# Designing a minibinder against Selenomonas guanylate kinase

A methionine near the end of a helix offers its flexible, nonpolar side chain at the centre of this site on guanylate kinase from Selenomonas. Around it lie leucines and loops with accessible backbone groups, facing a 64-residue minibinder.

Target sequence: MVNKIYALVGPYASGKSTLAMQLISMGIHYIPTYTTREPRKDEYPPGIFRTLSQDEFFRQQFMVRVAYQGDYYGIKKDDILAALKLHPTSLILLDAGAITQLHHLLKSSLVTIYLMTDYVTLVSRMLKKGCDNDTIKYQLEYAESNKEYEAYKETDFIVKNTQEPHVALKQILTIMGLTTLLPKEKLAARLA

Starting binder: MKKTREEYEMFVDILIEVLGIRSEEEFKEQVKNLNEKLKGSPNGNTEEDVKEDYEIFLEKIKKQ

The predicted pose of the binder on its target:
């Protein structure tokens, strides 16, 4: 039970993908979400999602799976099991609708972190990314349908992500136990 | 798969701006600590990755 999966939860533009790319750059193992929907231009950084045809998607075994308006999303069972076997710290982006099920399946091996961001900030970030109106509408309706604004009630941790990204990142790294470089005086006090 | 320049810079920026790393000694200690804690993650730090990270780190601390 030393190996854990950390799940970032929050609506699109809450900072999940940006924080994921930062965490991956540090060497944290990332488990991708598979989908049947081709992302629109610049909607997500490369590698966050892997697109499958619908036929290919339904040949896979998923530990969690979500459907929305004919689109499907899932995290593969074997990817989760391999991560828990091989990697001390792994990262997923978790759909709010899957929190309860995945907590039930993984128990203490899963740690969930909600990225709290206000609605105006979400819309502003989508516009800054260059999202077209259809993408913005899709993502806002997805988040409402999936009750993502209320998901903080179900996660283990809440991290506010309305300021500079490195503030939230430092909190996440602390939750993961990866911020062990302290001034010598503080480190000595911690060890005492 | 070889990382892009942007991916190397992202990691180095995190070391400097988020973790407060300012010296070569701190850089080497933090990289060692991450490698030990992450146990050579598949996204991890090959010798080439560590060399690229170090060179970028030196460039950035020279500029302040």
């Amino acid at each position: 039970m030393v190996n854990k999966i950390y799940a970032l939860v929050g609506p699109y533009a809450s900072g999940k993908s940006t924080l994921a790319m930062q965490l991956i750059s540090m060497g944290i193992h990332y488990i991708p979400t598979y989908t049947t929907r081709e992302p629109r231009k610049d909607e997500y950084p490369p590698g966050i999602f892997r697109t499958l045809s619908q036929d290919e998607f339904f040949r896979q075994q998923f530990m969690v799976r979500v459907a929305y308006q004919g689109d499907y999303y899932g995290i593969k069972k074997d990817d989760i099991l391999a991560a828990l076997k091989l990697h001390p710290t792994s990262l997923i982006l978790l759909d709010a609708g899957a929190i309860t099920q995945l907590h039930h399946l993984l128990k203490s091996s899963l740690v969930t972190i909600y990225l709290m961001t206000d609605y105006v900030t979400l819309v502003s970030r989508m516009l800054k990314k260059g999202c077209d109106n259809d993408t913005i509408k899709y993502q806002l309706e997805y988040a409402e349908s999936n009750k993502e604004y209320e998901a903080y009630k179900e996660t283990d941790f809440i991290v506010k992500n309305t300021q500079e990204p490195h503030v939230a990142l430092k909190q996440i790294l602390t939750i993961m136990g990866l911020t062990t470089l302290l001034p010598k005086e503080k480190l000595a006090a911690r060890l005492a | 798969m070889k990382k892009t320049r942007e991916e190397y810079e992202m990691f180095v920026d995190i070391l400097i701006e988020v973790l407060g790393i300012r010296s070569e000694e701190e850089f080497k200690e933090q990289v060692k600590n991450l490698n030990e804690k992450l146990k050579g993650s598949p996204n991890g730090n090959t010798e080439e990755d560590v060399k690229e990270d170090y060179e970028i780190f030196l460039e950035k601390i020279k500029k302040q």

That methionine is the target's Met26. At the start it meets Phe11 and Ile14 from the binder's first helix and Leu34 from its second. All structures and binding effects here are inferred by computation, and none is measured.

## The binder's two helices and the following loop

The first step pairs F11Y with I14L, and predicted binding is much weaker. In the starting design, binder Phe11 rests against target Ser25 and Met26, while binder Ile14 sits among target Gln22, Met26 and Leu169. The variant cannot be placed reliably. The added hydroxyl or the shifted branch point may spoil the fit, but the two cannot be separated.

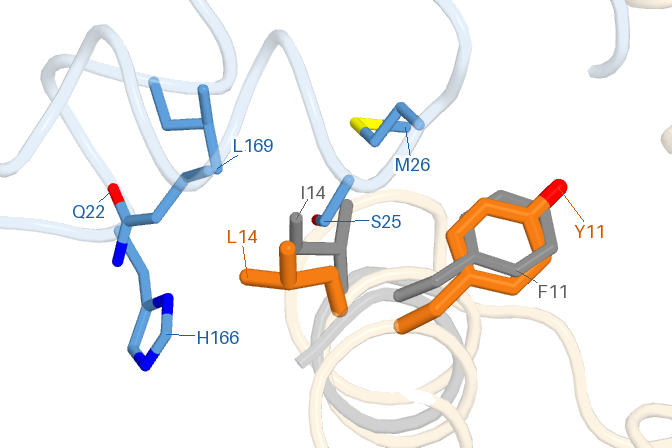
I14L and F11Y near target Gln22, Ser25, Met26 and Leu169, with old side chains gray, new ones orange and target residues blue. Dashes in these pictures mark polar contacts in a single prediction; the text counts only contacts that most of the models share.

With I14V, K39G, P42I and N43D, predicted binding is weaker. Besides shortening Ile14, these substitutions alter the binder loop, where Pro42 meets target His87 and Asn43 hydrogen-bonds to the backbone of target Ile28. Aspartate's side chain cannot donate a hydrogen bond as asparagine's can, though without a dependable structure that explanation is a guess.

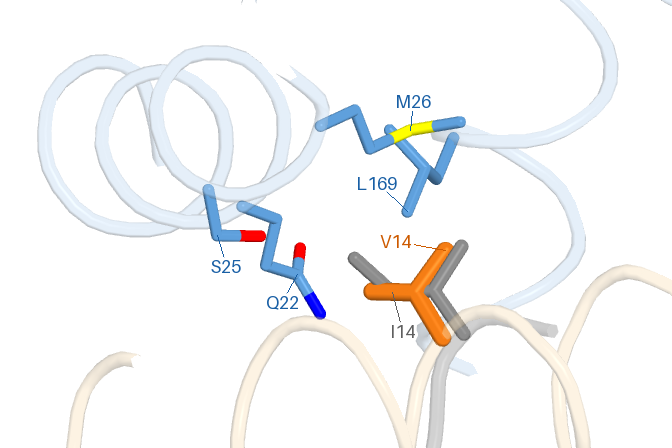
I14V beside target Gln22, Met26 and Leu169.

Combining K37V and G44A makes predicted binding much weaker. Binder Lys37 lies against target Leu178 and hydrogen-bonds to the backbone of target Gly177, while binder Gly44 only grazes target Gly27. The new contacts are uncertain. Glycine allows backbone turns that alanine resists, so loop strain is one possibility.

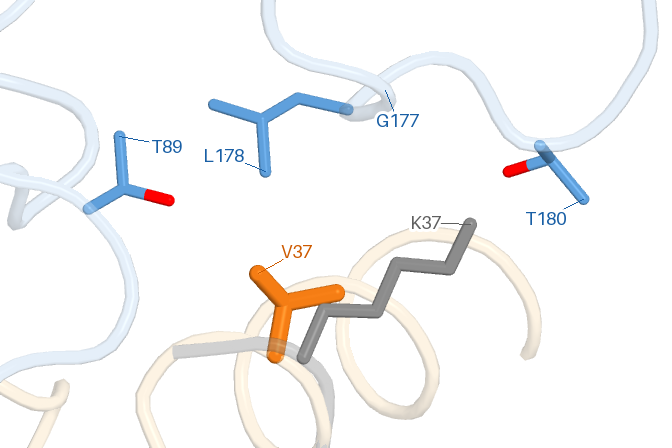
K37V beside target Gly177, Leu178 and Thr180.

Next come M10W, I14W and L34H, giving much weaker predicted binding. The original side chains together cover target Met21, Gln22, Ser25, Met26 and Leu169. Two bulky tryptophans and a polar histidine may crowd or mismatch this patch, although no trustworthy arrangement emerges to show it.

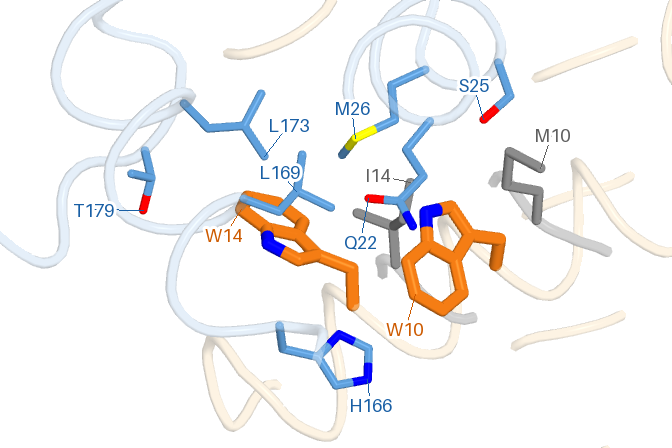
I14W and M10W near target Gln22, Ser25, Met26 and Leu169.

F11Q with G44S yields weaker predicted binding. The binder gives up its aromatic ring against target Ser25 and Met26 along with a flexible loop glycine. Either loss could matter, and the complex is unresolved. The starting design remains the current lead.

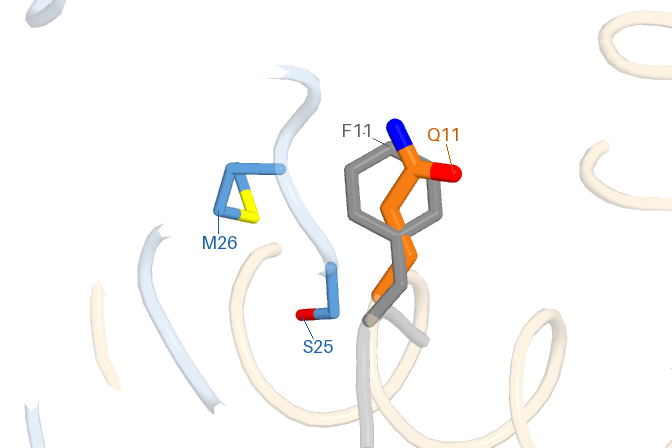
F11Q beside target Ser25 and Met26.

## Around target Met26

After F11R, E17D and N35L, predicted binding is stronger, and all three enter the current lead. Binder Arg11 keeps the contacts with target Ser25 and Met26 and adds a hydrogen bond to the Met26 backbone. Arginine plausibly suits this spot because its long stem packs while its tip reaches a carbonyl at the helix end. Binder Asp17 only brushes target His166, and binder Leu35 has no lasting contact, so Arg11 is the likeliest contributor, though it is not isolated.

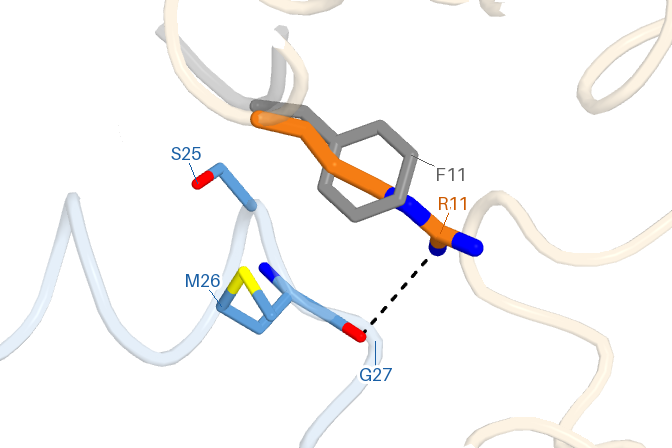
F11R beside target Ser25, Met26 and Gly27.

R11F, I21V and L34I together leave predicted binding weaker than the current lead's. The restored phenylalanine still meets target Ser25 and Met26 but cannot form the backbone hydrogen bond, a plausible cause. Binder position 34 also shifts from target Leu178 to Met26, while binder position 21 stays off the interface.

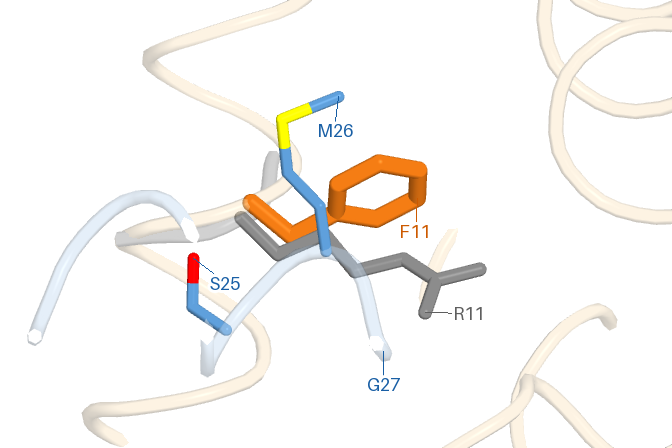
R11F beside target Ser25, Met26 and Gly27.

## The second helix and the target's Leu178 loop

For E25W with E26Y, predicted binding is much weaker. Binder Glu25 has no consistent target contact, and binder Glu26 only skims target Leu187. The variant has no reliable placement, and these sparse contacts do not explain the result.

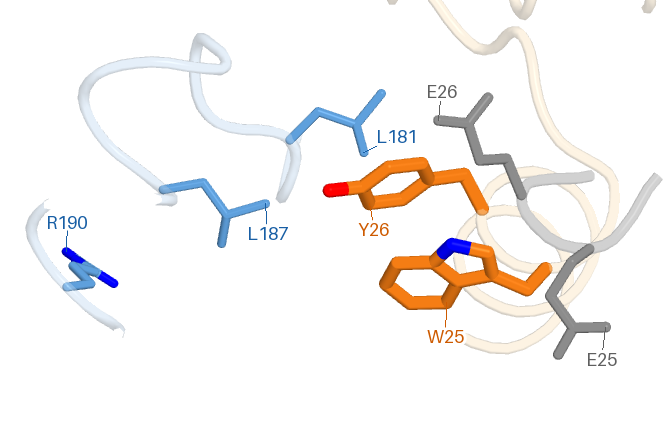
E26Y and E25W near target Leu181, Leu187 and Arg190.

The step combining E7Q, N33H, L34I and K37V gives stronger predicted binding and becomes the current lead. Where binder Asn33 met target Leu182, His33 lies against target Leu178 and Thr180 and hydrogen-bonds to the backbone of Gly177 and Thr179 in that loop. The unchanged binder Gln30 gains hydrogen bonds to target Leu178 and Thr180. Binder Val37 keeps contact with target Leu178 but loses lysine's backbone bond, and binder Gln7 and Ile34 touch the target only lightly.

Histidine's flat, polar ring may help by packing and hydrogen-bonding at once. Both K37V and L34I appear in earlier rejected variants, a reminder that a combination's outcome does not judge each member.

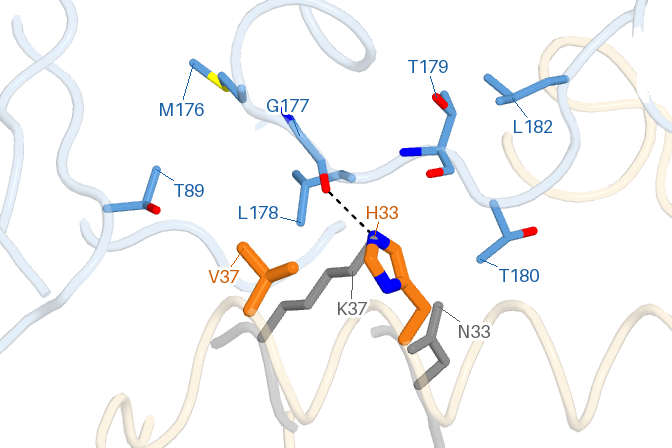
N33H and K37V beside target Gly177, Leu178, Thr179 and Thr180.

Q30R and N45Q make predicted binding much weaker. Binder Gln30 hydrogen-bonds to the backbone of target Leu178 and Thr180 and to the Thr180 side chain, whereas Arg30 merely leans on target Leu181. Binder His33 also loses its bond to target Thr179, and binder position 45 loses its faint contacts. A compact amide probably matches this loop better than a long, charged side chain.

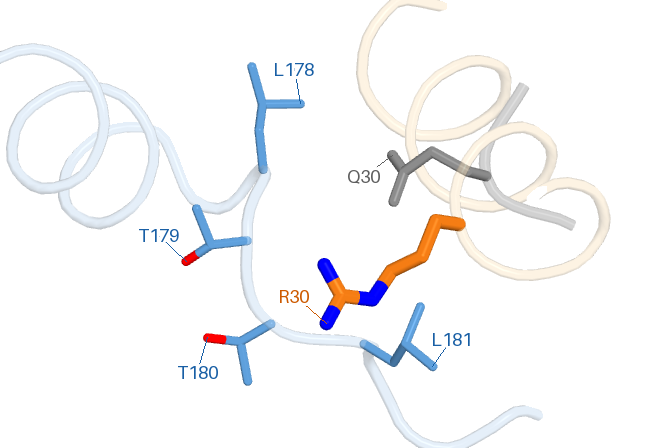
Q30R beside target Leu178, Thr180 and Leu181.

## The loop between the binder's helices

With M1S and I21V, predicted binding is essentially unchanged, so the current lead stays. Neither position holds a target contact before or after. Elsewhere, binder Arg11 moves its backbone hydrogen bond from target Met26 to Ser25.

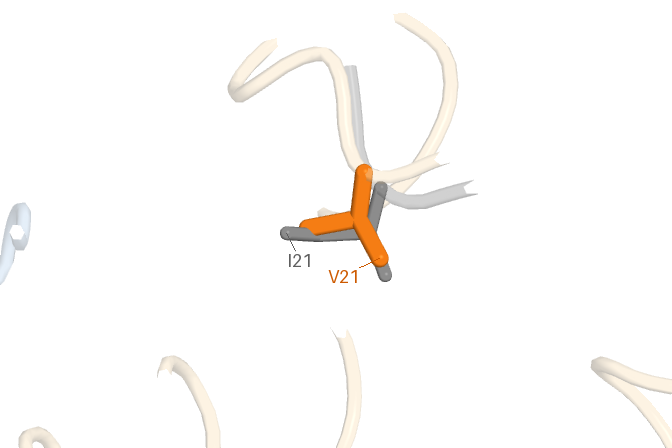
I21V, with no target residue near enough to draw.

Pairing I21V with S23T produces stronger predicted binding, and both join the current lead. Neither position engages the target steadily, in its old form or its new one. Binder Leu19 gains contact with target Thr179, while binder Gln30 loses its bond to the side chain of target Thr180. An indirect effect on loop shape is possible, but the contacts give no clear explanation.

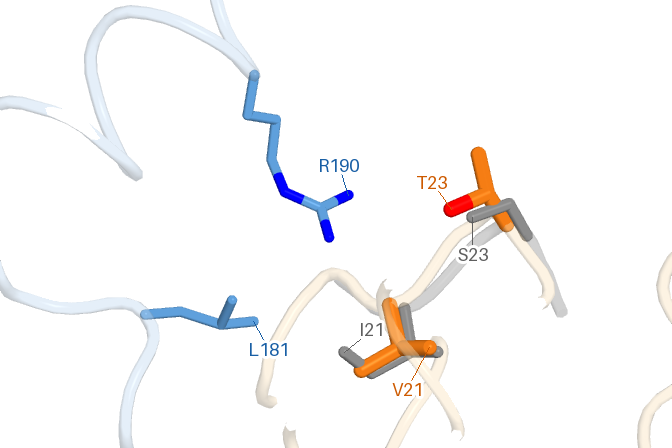
I21V and S23T with target Leu181 and Arg190.

## The target-facing sides of both helices

R11F with N45P leaves predicted binding weaker. Phenylalanine again keeps the packing but forfeits the hydrogen bond to target Met26. Binder Asn45 in the current lead bonds to the backbone of target Gly27, and proline loses that link too. Both losses suggest that this stretch of backbone favors polar partners.

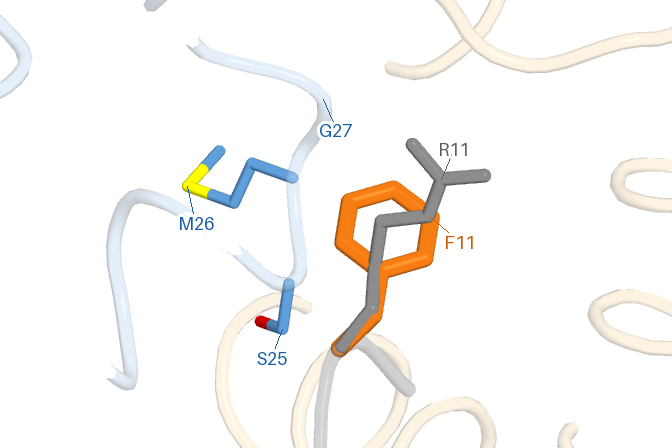
R11F near target Ser25, Met26 and Gly27.

Under R11K, I14F, E26Q and E29Y, predicted binding is much weaker. These replace binder Arg11, put a large ring at Ile14's place among target Gln22, Met26 and Leu169, and remove the charge that binder Glu29 pairs with target Lys186. With no credible model of the complex, the cause cannot be narrowed down.

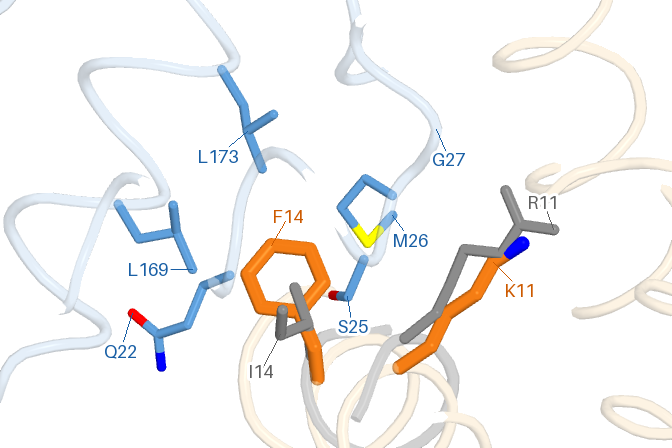
I14F and R11K near target Gln22, Ser25, Met26 and Leu169.

The set I14V, L15M, E29S and Q30L gives much weaker predicted binding. Binder Val14 keeps isoleucine's partners, and binder Met15, like leucine before it, only grazes target Met26. The clearer losses are polar: binder Ser29 drops the salt bridge to target Lys186, and binder Leu30 lacks the bonds to the target's Leu178 and Thr180 backbone. These probably account for much of the change.

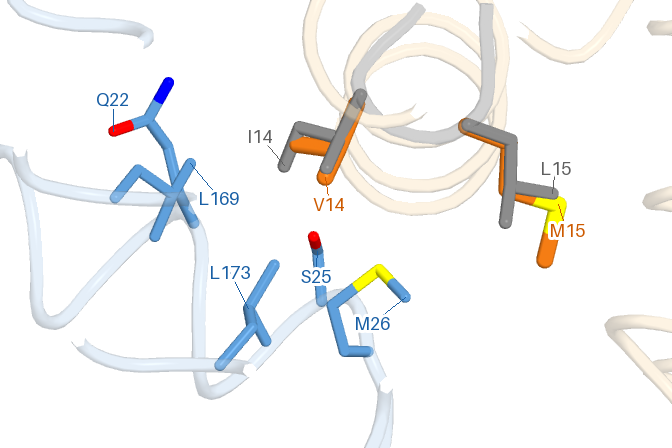
I14V and L15M near target Gln22, Met26, Leu169 and Leu173.

## The whole interface

The best design carries E7Q, F11R, E17D, I21V, S23T, N33H, L34I, N35L and K37V. Its predicted binding is much stronger than the starting design's, and its interface is modelled with confidence.

Final binder: MKKTREQYEMRVDILIDVLGVRTEEEFKEQVKHILEVLKGSPNGNTEEDVKEDYEIFLEKIKKQ

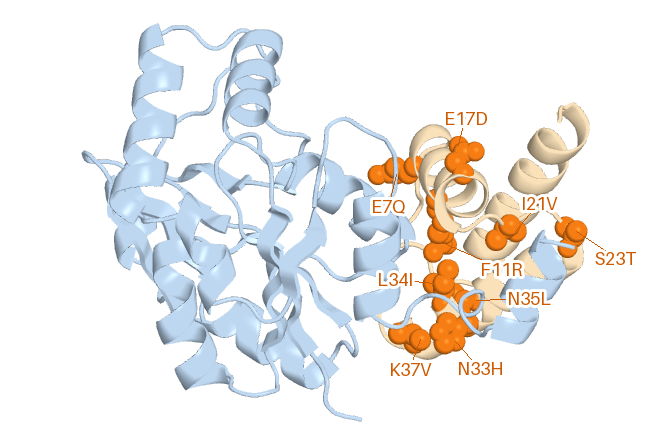
The final complex, with the target pale blue, the binder pale orange and side chains that differ from the start as orange spheres.

The predictions favor moderately sized nonpolar side chains bordered by hydrogen bonds to the target's backbone. On the binder's first helix, Met10, Ile14, Val18 and Leu19 cover the patch around target Gln22, Met26, Leu169 and Leu173, while binder Arg11 both packs and hydrogen-bonds at target Met26. On the second helix, polar Gln30 and His33 bond to the target's Gly177 to Thr180 loop, nonpolar Val37 and Leu38 cover target Leu178, and acidic Glu29 pairs with target Lys186. The binder's Asn43 and Asn45 offer amides to the backbone of target Ile28 and Gly27.

Because substitutions always come in groups here, the cautions are tentative. The predictions favor keeping binder Ile14 and Gly44, avoiding large aromatics at binder positions 10, 14, 25 and 26, and preserving the polar contacts of binder positions 11, 29, 30 and 45.